Nanobody variants against a GNAT family acetyltransferase from Actinomycetes

Target, acetyltransferase (GNAT) family protein, possibly a single domain of it: MPTITRLSAADFRDSVKELADLLVGVVDDGFSLGFLEPFDQAAAVTWWEAREAAVADGGLVVWAAHGPDGIVGTVSLALEAKPNGRHRAEIVKLMVHRDARGQGLGRELLATAEHRARLRRRPGRPPRGRQLLLQATRLTK
Starting nanobody: DVQLVESGGGLVQPGGSLRLSCAASESIFKNNIMAWYRQGPGEQRELVAVIFSGGTTNYADSVKGRFTISRDNAKNMVYLLMSNLRPEDTAVYYCNRKGKAPWGQGTQVTVSS

Predicted structure:
Amino acid sequence: MPTITRLSAADFRDSVKELADLLVGVVDDGFSLGFLEPFDQAAAVTWWEAREAAVADGGLVVWAAHGPDGIVGTVSLALEAKPNGRHRAEIVKLMVHRDARGQGLGRELLATAEHRARLRRRPGRPPRGRQLLLQATRLTK
Amino acid sequence: DVQLVESGGGLVQPGGSLRLSCAASESIFKNNIMAWYRQGPGEQRELVAVIFSGGTTNYADSVKGRFTISRDNAKNMVYLLMSNLRPEDTAVYYCNRKGKAPWGQGTQVTVSS
Repeated sequence: MPTITRLSAADFRDSVKELADLLVGVVDDGFSLGFLEPFDQAAAVTWWEAREAAVADGGLVVWAAHGPDGIVGTVSLALEAKPNGRHRAEIVKLMVHRDARGQGLGRELLATAEHRARLRRRPGRPPRGRQLLLQATRLTK
Repeated sequence: DVQLVESGGGLVQPGGSLRLSCAASESIFKNNIMAWYRQGPGEQRELVAVIFSGGTTNYADSVKGRFTISRDNAKNMVYLLMSNLRPEDTAVYYCNRKGKAPWGQGTQVTVSS
């Protein structure tokens, strides 16, 4: 199982090229993720770079699974504090490299993000629905 | 030209220590995650340790607590301090930016009584 780490803003910046390679590969494999084709590495780099500010301010938490040839999986958690004291957390952009699929990595990434989302909720509050990305089932297979 | 030069390998007894060095060109080193890999006889190359440009590190479980990766950003150097070496650490060790070709020649580490 590849090691999963949370990326600081600086580590996210270092990882943009590897994250872009992963994103291009997933889109090429037919996982839509909301991107229009043709979608190339430069466009993927630009897209990830636009996320850096949110990573730095804590509004987006990004984990990466590290393989020998690059990042082989990632998941993001979008965080928003609500006026009623609840946290809203949405798991987005779950991706697994085709060569790392079928090994439980997608499930492990999802569990990591879900665990973090639960730590952000106040004790005793009723749970709100978590969003499960449609692509998660396809990427975990 | 693109340059990756690993050095510091050698023959060492079990329990011993070695410090590997890697000189990399600026184009390979600057603002990249740098890594050490190793390849034992008849085995595939495996990731040993990574270091981000800001100093964050990550290690394979087999070396955690025994190996320390570091970098000198001013000199474009990466180091691997290996302690408490075991026979199974015997391999050719390679340095590179993570996940990318080309590869250097590597440096041989042999742990034997």

The structures and the binding outcomes on this page were all computed by a structure prediction model; none was measured in the lab.

The first variant changed S53->A in the binder's CDR2 (numbering runs sequentially along each chain). Basically, S53->A pushed predicted binding sharply downward, so the starting design stayed the current lead. S53 had hydrogen-bonded to D14, on a target helix, through both its backbone and its side chain. Alanine has no hydroxyl, so the side-chain bond could not form, which probably contributed. The model gave no reliable placement for this variant.

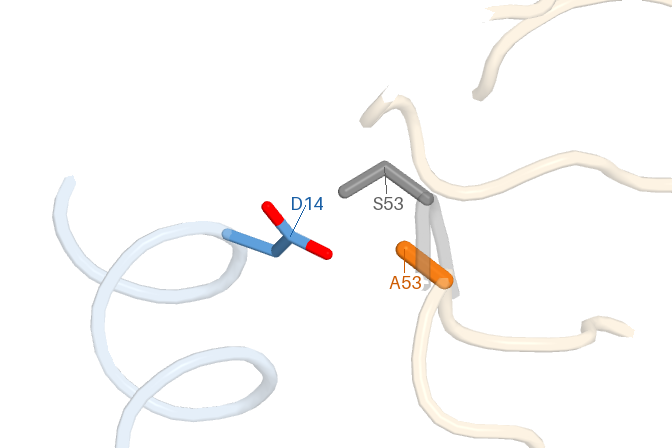
S53->A beside target residue D14, with the old side chain in gray, the new one in orange and the target's residues in blue. These views use one predicted model apiece and draw its polar contacts as dashes; some don't hold up in repeat predictions, and the text doesn't count them.

The next variant changed G54->L, also in CDR2. What G54->L did to predicted binding was weaken it severely, and the current lead was kept. G54 had made only slight contact with the target's D14. Leucine put a bulky, nonpolar side chain near that charged residue, perhaps a poor match in both size and polarity, though no trustworthy pose was available to check this.

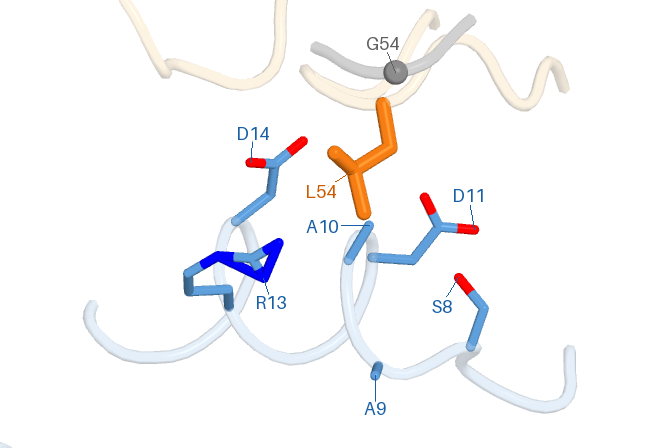
G54->L laid onto the earlier design's pose, near target residues A10, D11, R13 and D14.

F52->A followed, at the centre of CDR2. Probably, F52->A left the binder holding the target much less tightly, according to the model, and it was not carried forward. F52 had packed against the target's L7, D11, D14 and H66. Alanine is far too small to cover the same surface, the likely reason for the loss. Its own contacts could not be read with any confidence.

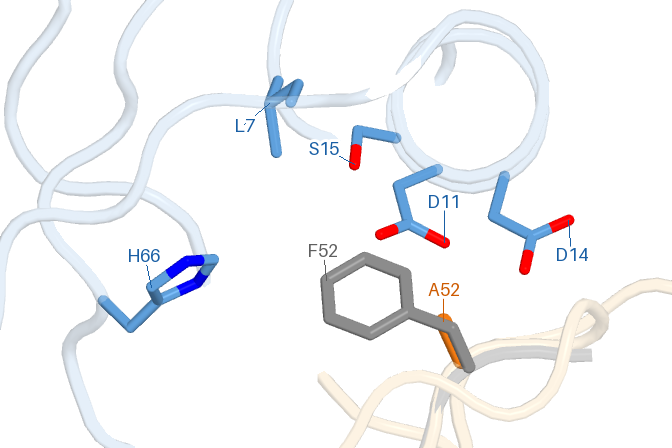
F52->A laid onto the earlier design's pose, near target residues L7, D11, D14 and H66.

In CDR3, the next variant changed G99->F. For binding to the target, G99->F was predicted to be strongly detrimental, and the current lead did not change. G99 had lightly touched P68, D69 and G70, in a loop of the target. A large ring in place of a residue with no side chain may have been too big for that spot, but the model settled on no dependable arrangement that would show it.

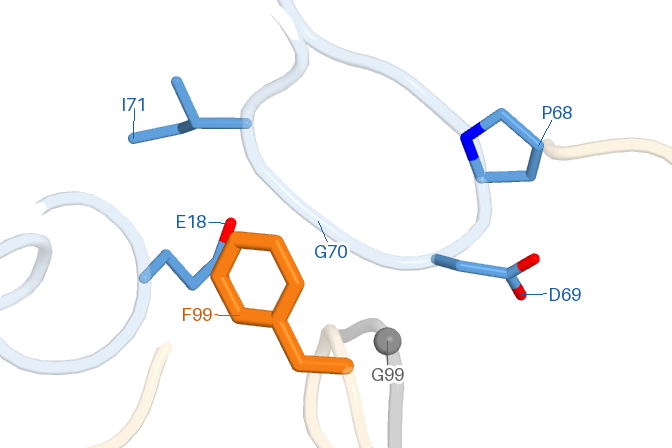
G99->F laid onto the earlier design's pose, near target residues P68, D69 and G70.

The next variant changed I33->F in CDR1. Basically, I33->F pushed predicted binding upward by a large margin, and it became the current lead. I33 had packed on the target's D14; F33 packed on E18, H66 and I71 instead. Other binder residues shifted too: L47 moved from P68 to H66, F52 added T5 and N58 reached T3, while Y37 lost its hydrogen bond to the backbone of P68 and K98 its salt bridge with E18. The larger aromatic side chain probably helped by covering more of the target.

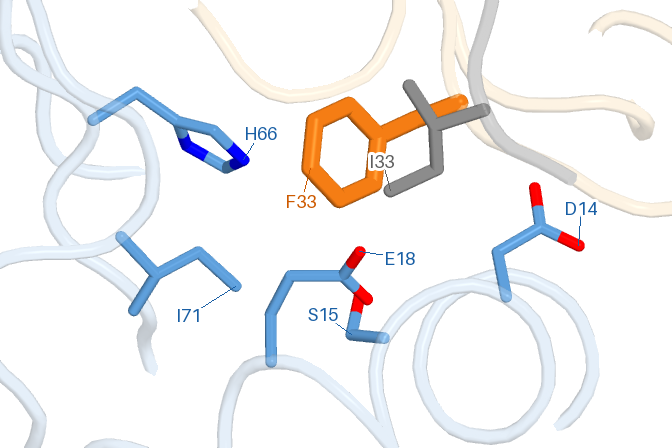
I33->F beside target residues D14, E18, H66 and I71.

With F33 in place, the next variant changed T56->V in CDR2. What T56->V did to predicted binding was weaken it badly, so the current lead stood. T56 had packed on the target's D11, on a helix, and hydrogen-bonded to it. Valine is similar in size but has no hydroxyl, so the missing hydrogen bond is the likeliest cause. No credible pose emerged for the variant.

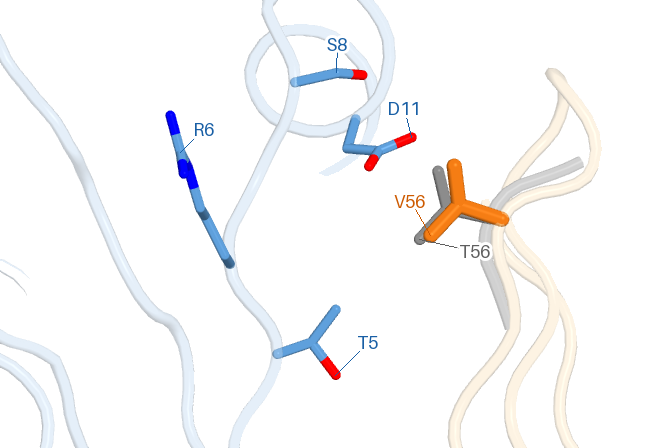
T56->V laid onto the earlier design's pose, near target residues T5, S8 and D11.

Position 33 came up again with F33->H. Probably, F33->H left the binder gripping the target far less tightly, by the model's estimate, and F33 was retained. F33 had packed on the target's E18, H66 and I71. Histidine is also aromatic, but smaller and more polar, which may suit this packing less well. The model could not place the variant convincingly.

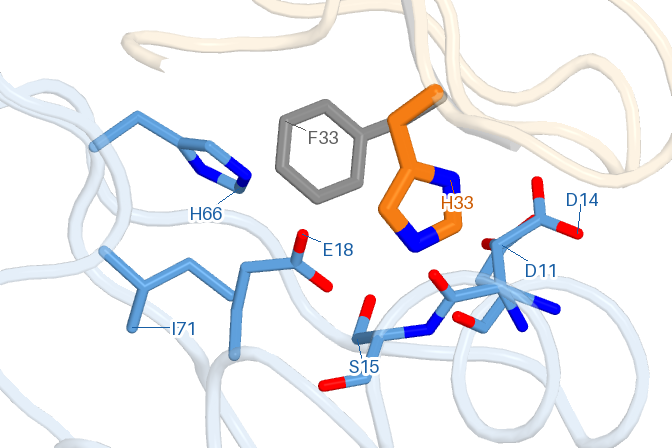
F33->H laid onto the earlier design's pose, near target residues D14, E18, H66 and I71.

The next variant changed T56->G. For binding to the target, T56->G was predicted to be highly detrimental, and T56 remained in the current lead. Glycine has no side chain, so both the packing on the target's D11 and the hydrogen bond to it had to go. Like valine here, it lacks the hydroxyl, which again looks like the important feature. Where the variant would sit instead was unclear.

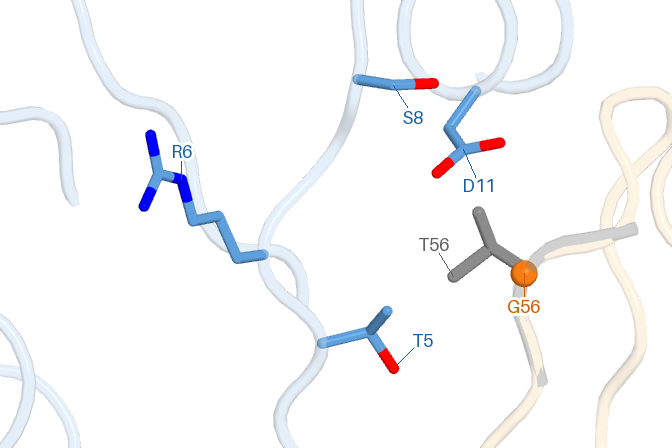
T56->G laid onto the earlier design's pose, near target residues T5, S8 and D11.

F52->V returned to the centre of CDR2. Basically, F52->V pushed predicted binding steeply downward and was dropped. In the current lead, F52 packed on the target's T5, L7, D11, D14 and H66. Valine is nonpolar like phenylalanine but much smaller and without a ring, so it probably could not fill the same space. Its contacts were too uncertain to list.

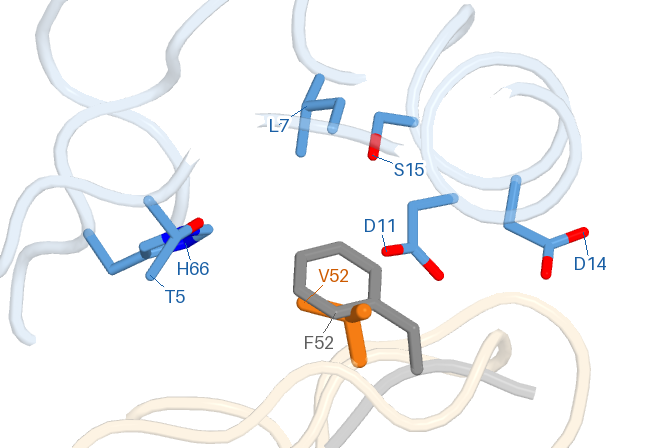
F52->V beside target residues T5, L7, D11, D14 and H66.

The next variant changed S53->F. What S53->F did to predicted binding was weaken it greatly, leaving the current lead as it was. S53 still had its backbone and side-chain hydrogen bonds to the target's D14. Phenylalanine is large and, like alanine at this position, cannot hydrogen-bond through its side chain, a plausible shared reason for both losses. The modelled pose was not dependable.

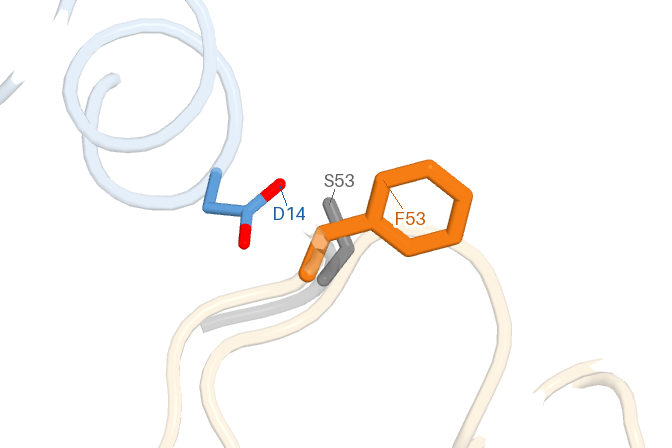
S53->F laid onto the earlier design's pose, near target residue D14.

In CDR1, N31->S came next. Probably, N31->S left the binder attached to the target much less tightly, as the model saw it, and N31 was kept. N31 had only grazed the target's D14, and serine is a smaller but still polar replacement. The contacts do not explain so large a drop, and with no solid pose for the variant the cause stays open.

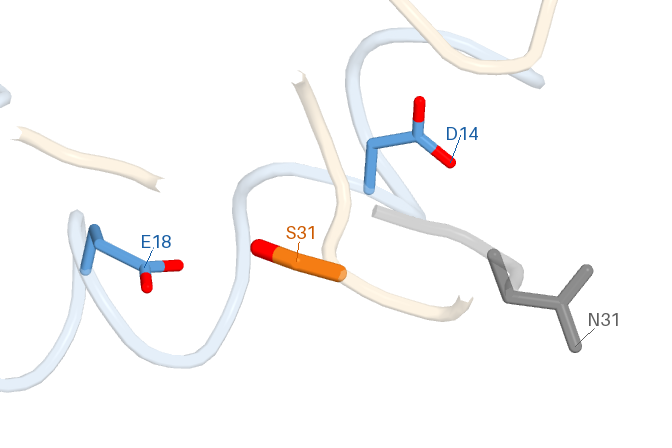
N31->S laid onto the earlier design's pose, near target residues D14 and E18.

R97->I, in CDR3, was next. For binding to the target, R97->I was predicted to be roughly neutral, so it was not adopted. R97 had formed a salt bridge with the target's E18. Isoleucine carries no charge and made no lasting contact with the target, so the salt bridge was lost at little apparent cost. It probably added little to the predicted binding.

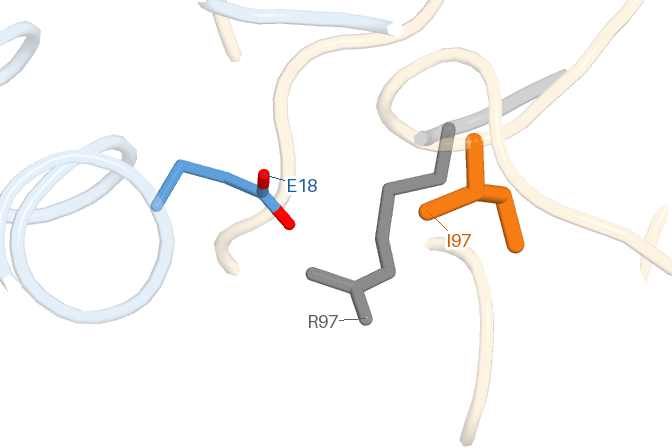
R97->I beside target residue E18.

The next variant changed F33->T. Basically, F33->T pushed predicted binding far downward, and the current lead kept its phenylalanine. Threonine is small and polar, so it probably could not replace the broad packing of F33 on the target's E18, H66 and I71. No firm set of new contacts could be assigned.

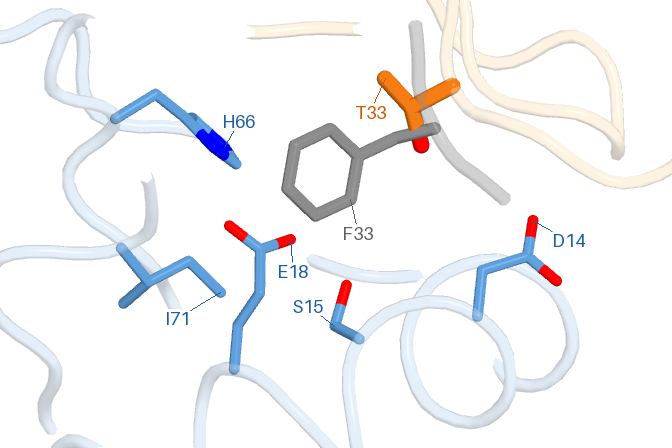
F33->T beside target residues D14, E18, H66 and I71.

F33->L tested the same position with a nonpolar side chain. What F33->L did to predicted binding was weaken it heavily, and it was not carried forward. Leucine keeps the nonpolar character but has no aromatic ring. Taken with histidine and threonine, this suggests that position 33 needs a side chain that is both aromatic and nonpolar. The variant's pose was again too doubtful to interpret.

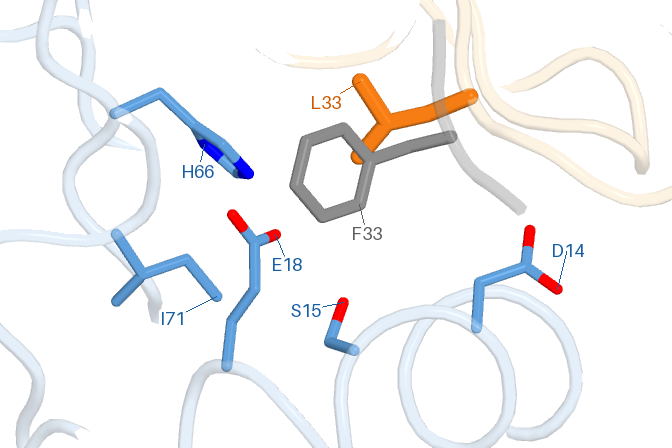
F33->L beside target residues D14, E18, H66 and I71.

At the far end of CDR2, the next variant changed N58->E. Probably, N58->E left the binder holding on far less tightly, in the model's view, and N58 stayed. N58 had packed on the target's T3 and used its side chain to hydrogen-bond to the backbone of I4 and to T5, all on a strand. Glutamate is longer and negatively charged, and may not have been able to keep those bonds. The model offered no clear replacement for them.

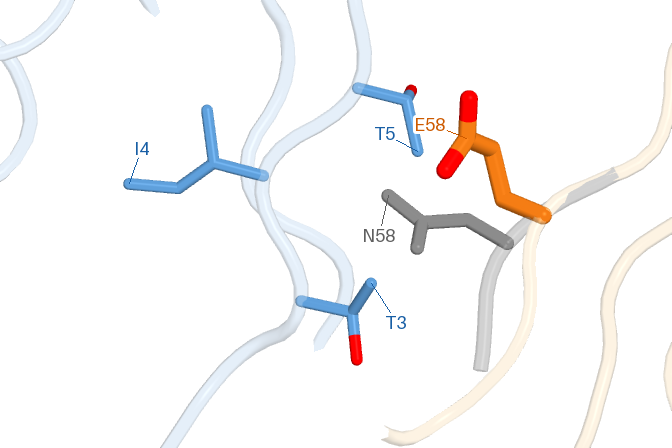
N58->E beside target residues T3, I4 and T5.

F52->K was the next variant. For binding to the target, F52->K was predicted to be severely detrimental, and the current lead was unchanged. Lysine's positive charge might have been expected to suit the target's D11 and D14, but it has no ring to pack on T5, L7 and H66. Losing that aromatic surface probably mattered more. The variant had no pose worth relying on.

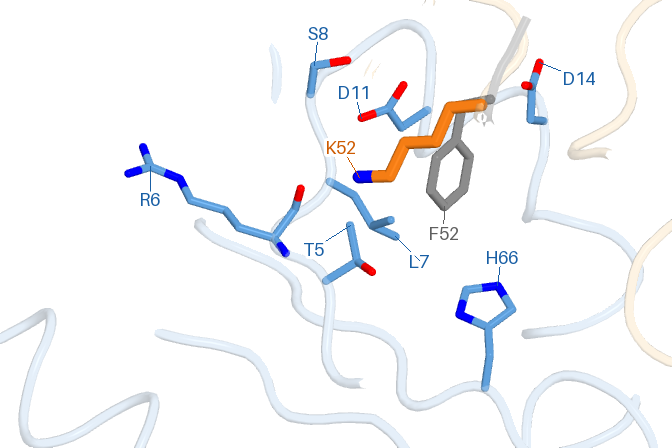
F52->K laid onto the earlier design's pose, near target residues T5, L7, D11, D14 and H66.

F52->Y then kept the ring and added a hydroxyl. Basically, F52->Y pushed predicted binding almost nowhere, and F52 was retained. Y52 still packed on the target's T5, L7, D11 and D14, and it hydrogen-bonded to H66 where F52 had packed. Elsewhere, K98 lost a backbone-to-backbone hydrogen bond with G70. The gain and the loss may have roughly cancelled out.

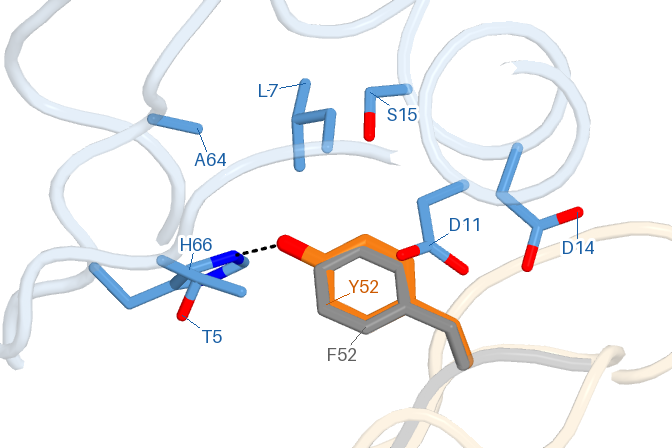
F52->Y beside target residues T5, L7, D11, D14 and H66.

The next variant changed K98->N in CDR3. What K98->N did to predicted binding was strengthen it, by a clear but not large margin, and it became the current lead. The backbone-to-backbone hydrogen bond with the target's G70 was the same before and after, and the only listed gain was L47 packing on T3. These contacts give no clear reason for the improvement.

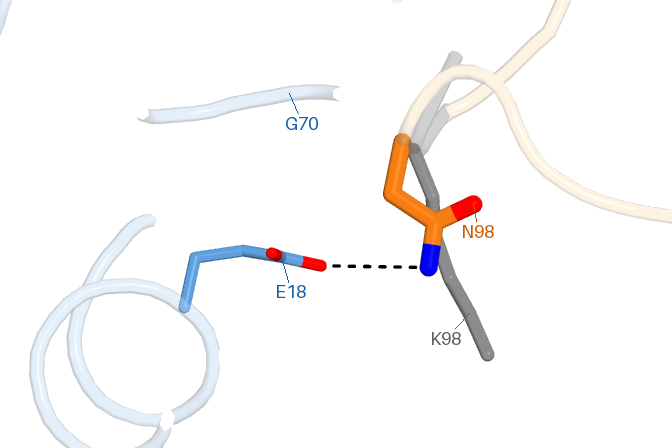
K98->N beside target residues E18 and G70.

That was the last variant, and the overall best design is the starting nanobody with I33->F + K98->N. It was predicted to bind far better than the start.

Final design: DVQLVESGGGLVQPGGSLRLSCAASESIFKNNFMAWYRQGPGEQRELVAVIFSGGTTNYADSVKGRFTISRDNAKNMVYLLMSNLRPEDTAVYYCNRNGKAPWGQGTQVTVSS

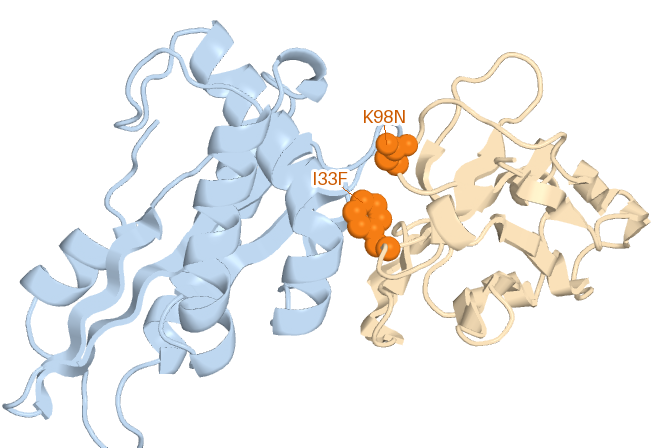
The whole final complex, with the target in pale blue, the binder in pale orange and the side chains that differ from the start shown as orange spheres.

For this target, the predictions favor a binder that combines aromatic packing with a few well-placed polar side chains. Position 33 wants phenylalanine, which in the final model packs on the target's D14, S15, E18, H66 and I71; isoleucine did less well, and histidine, threonine and leucine each fell far behind phenylalanine. Position 52 needs a large aromatic side chain, either phenylalanine or tyrosine, over T5, L7, D11, D14 and H66, and should not be alanine, valine or lysine. Beside these rings, the predictions favor keeping the hydroxyls of S53, facing D14, and T56, facing D11. N58 is best left as it is, bonded to I4 and T5, and not made acidic. G54 and G99 are best kept as glycine, since the one large side chain tried at each was costly. N31 also seems worth keeping, though its contacts do not say why. The salt bridge from R97 to E18 looks dispensable, at least when isoleucine takes its place. Asparagine is favored over lysine at position 98, for reasons that remain unclear. Y37, R45, L47 and V50 also touch the target in the final model, but they were never changed, so their importance is untested.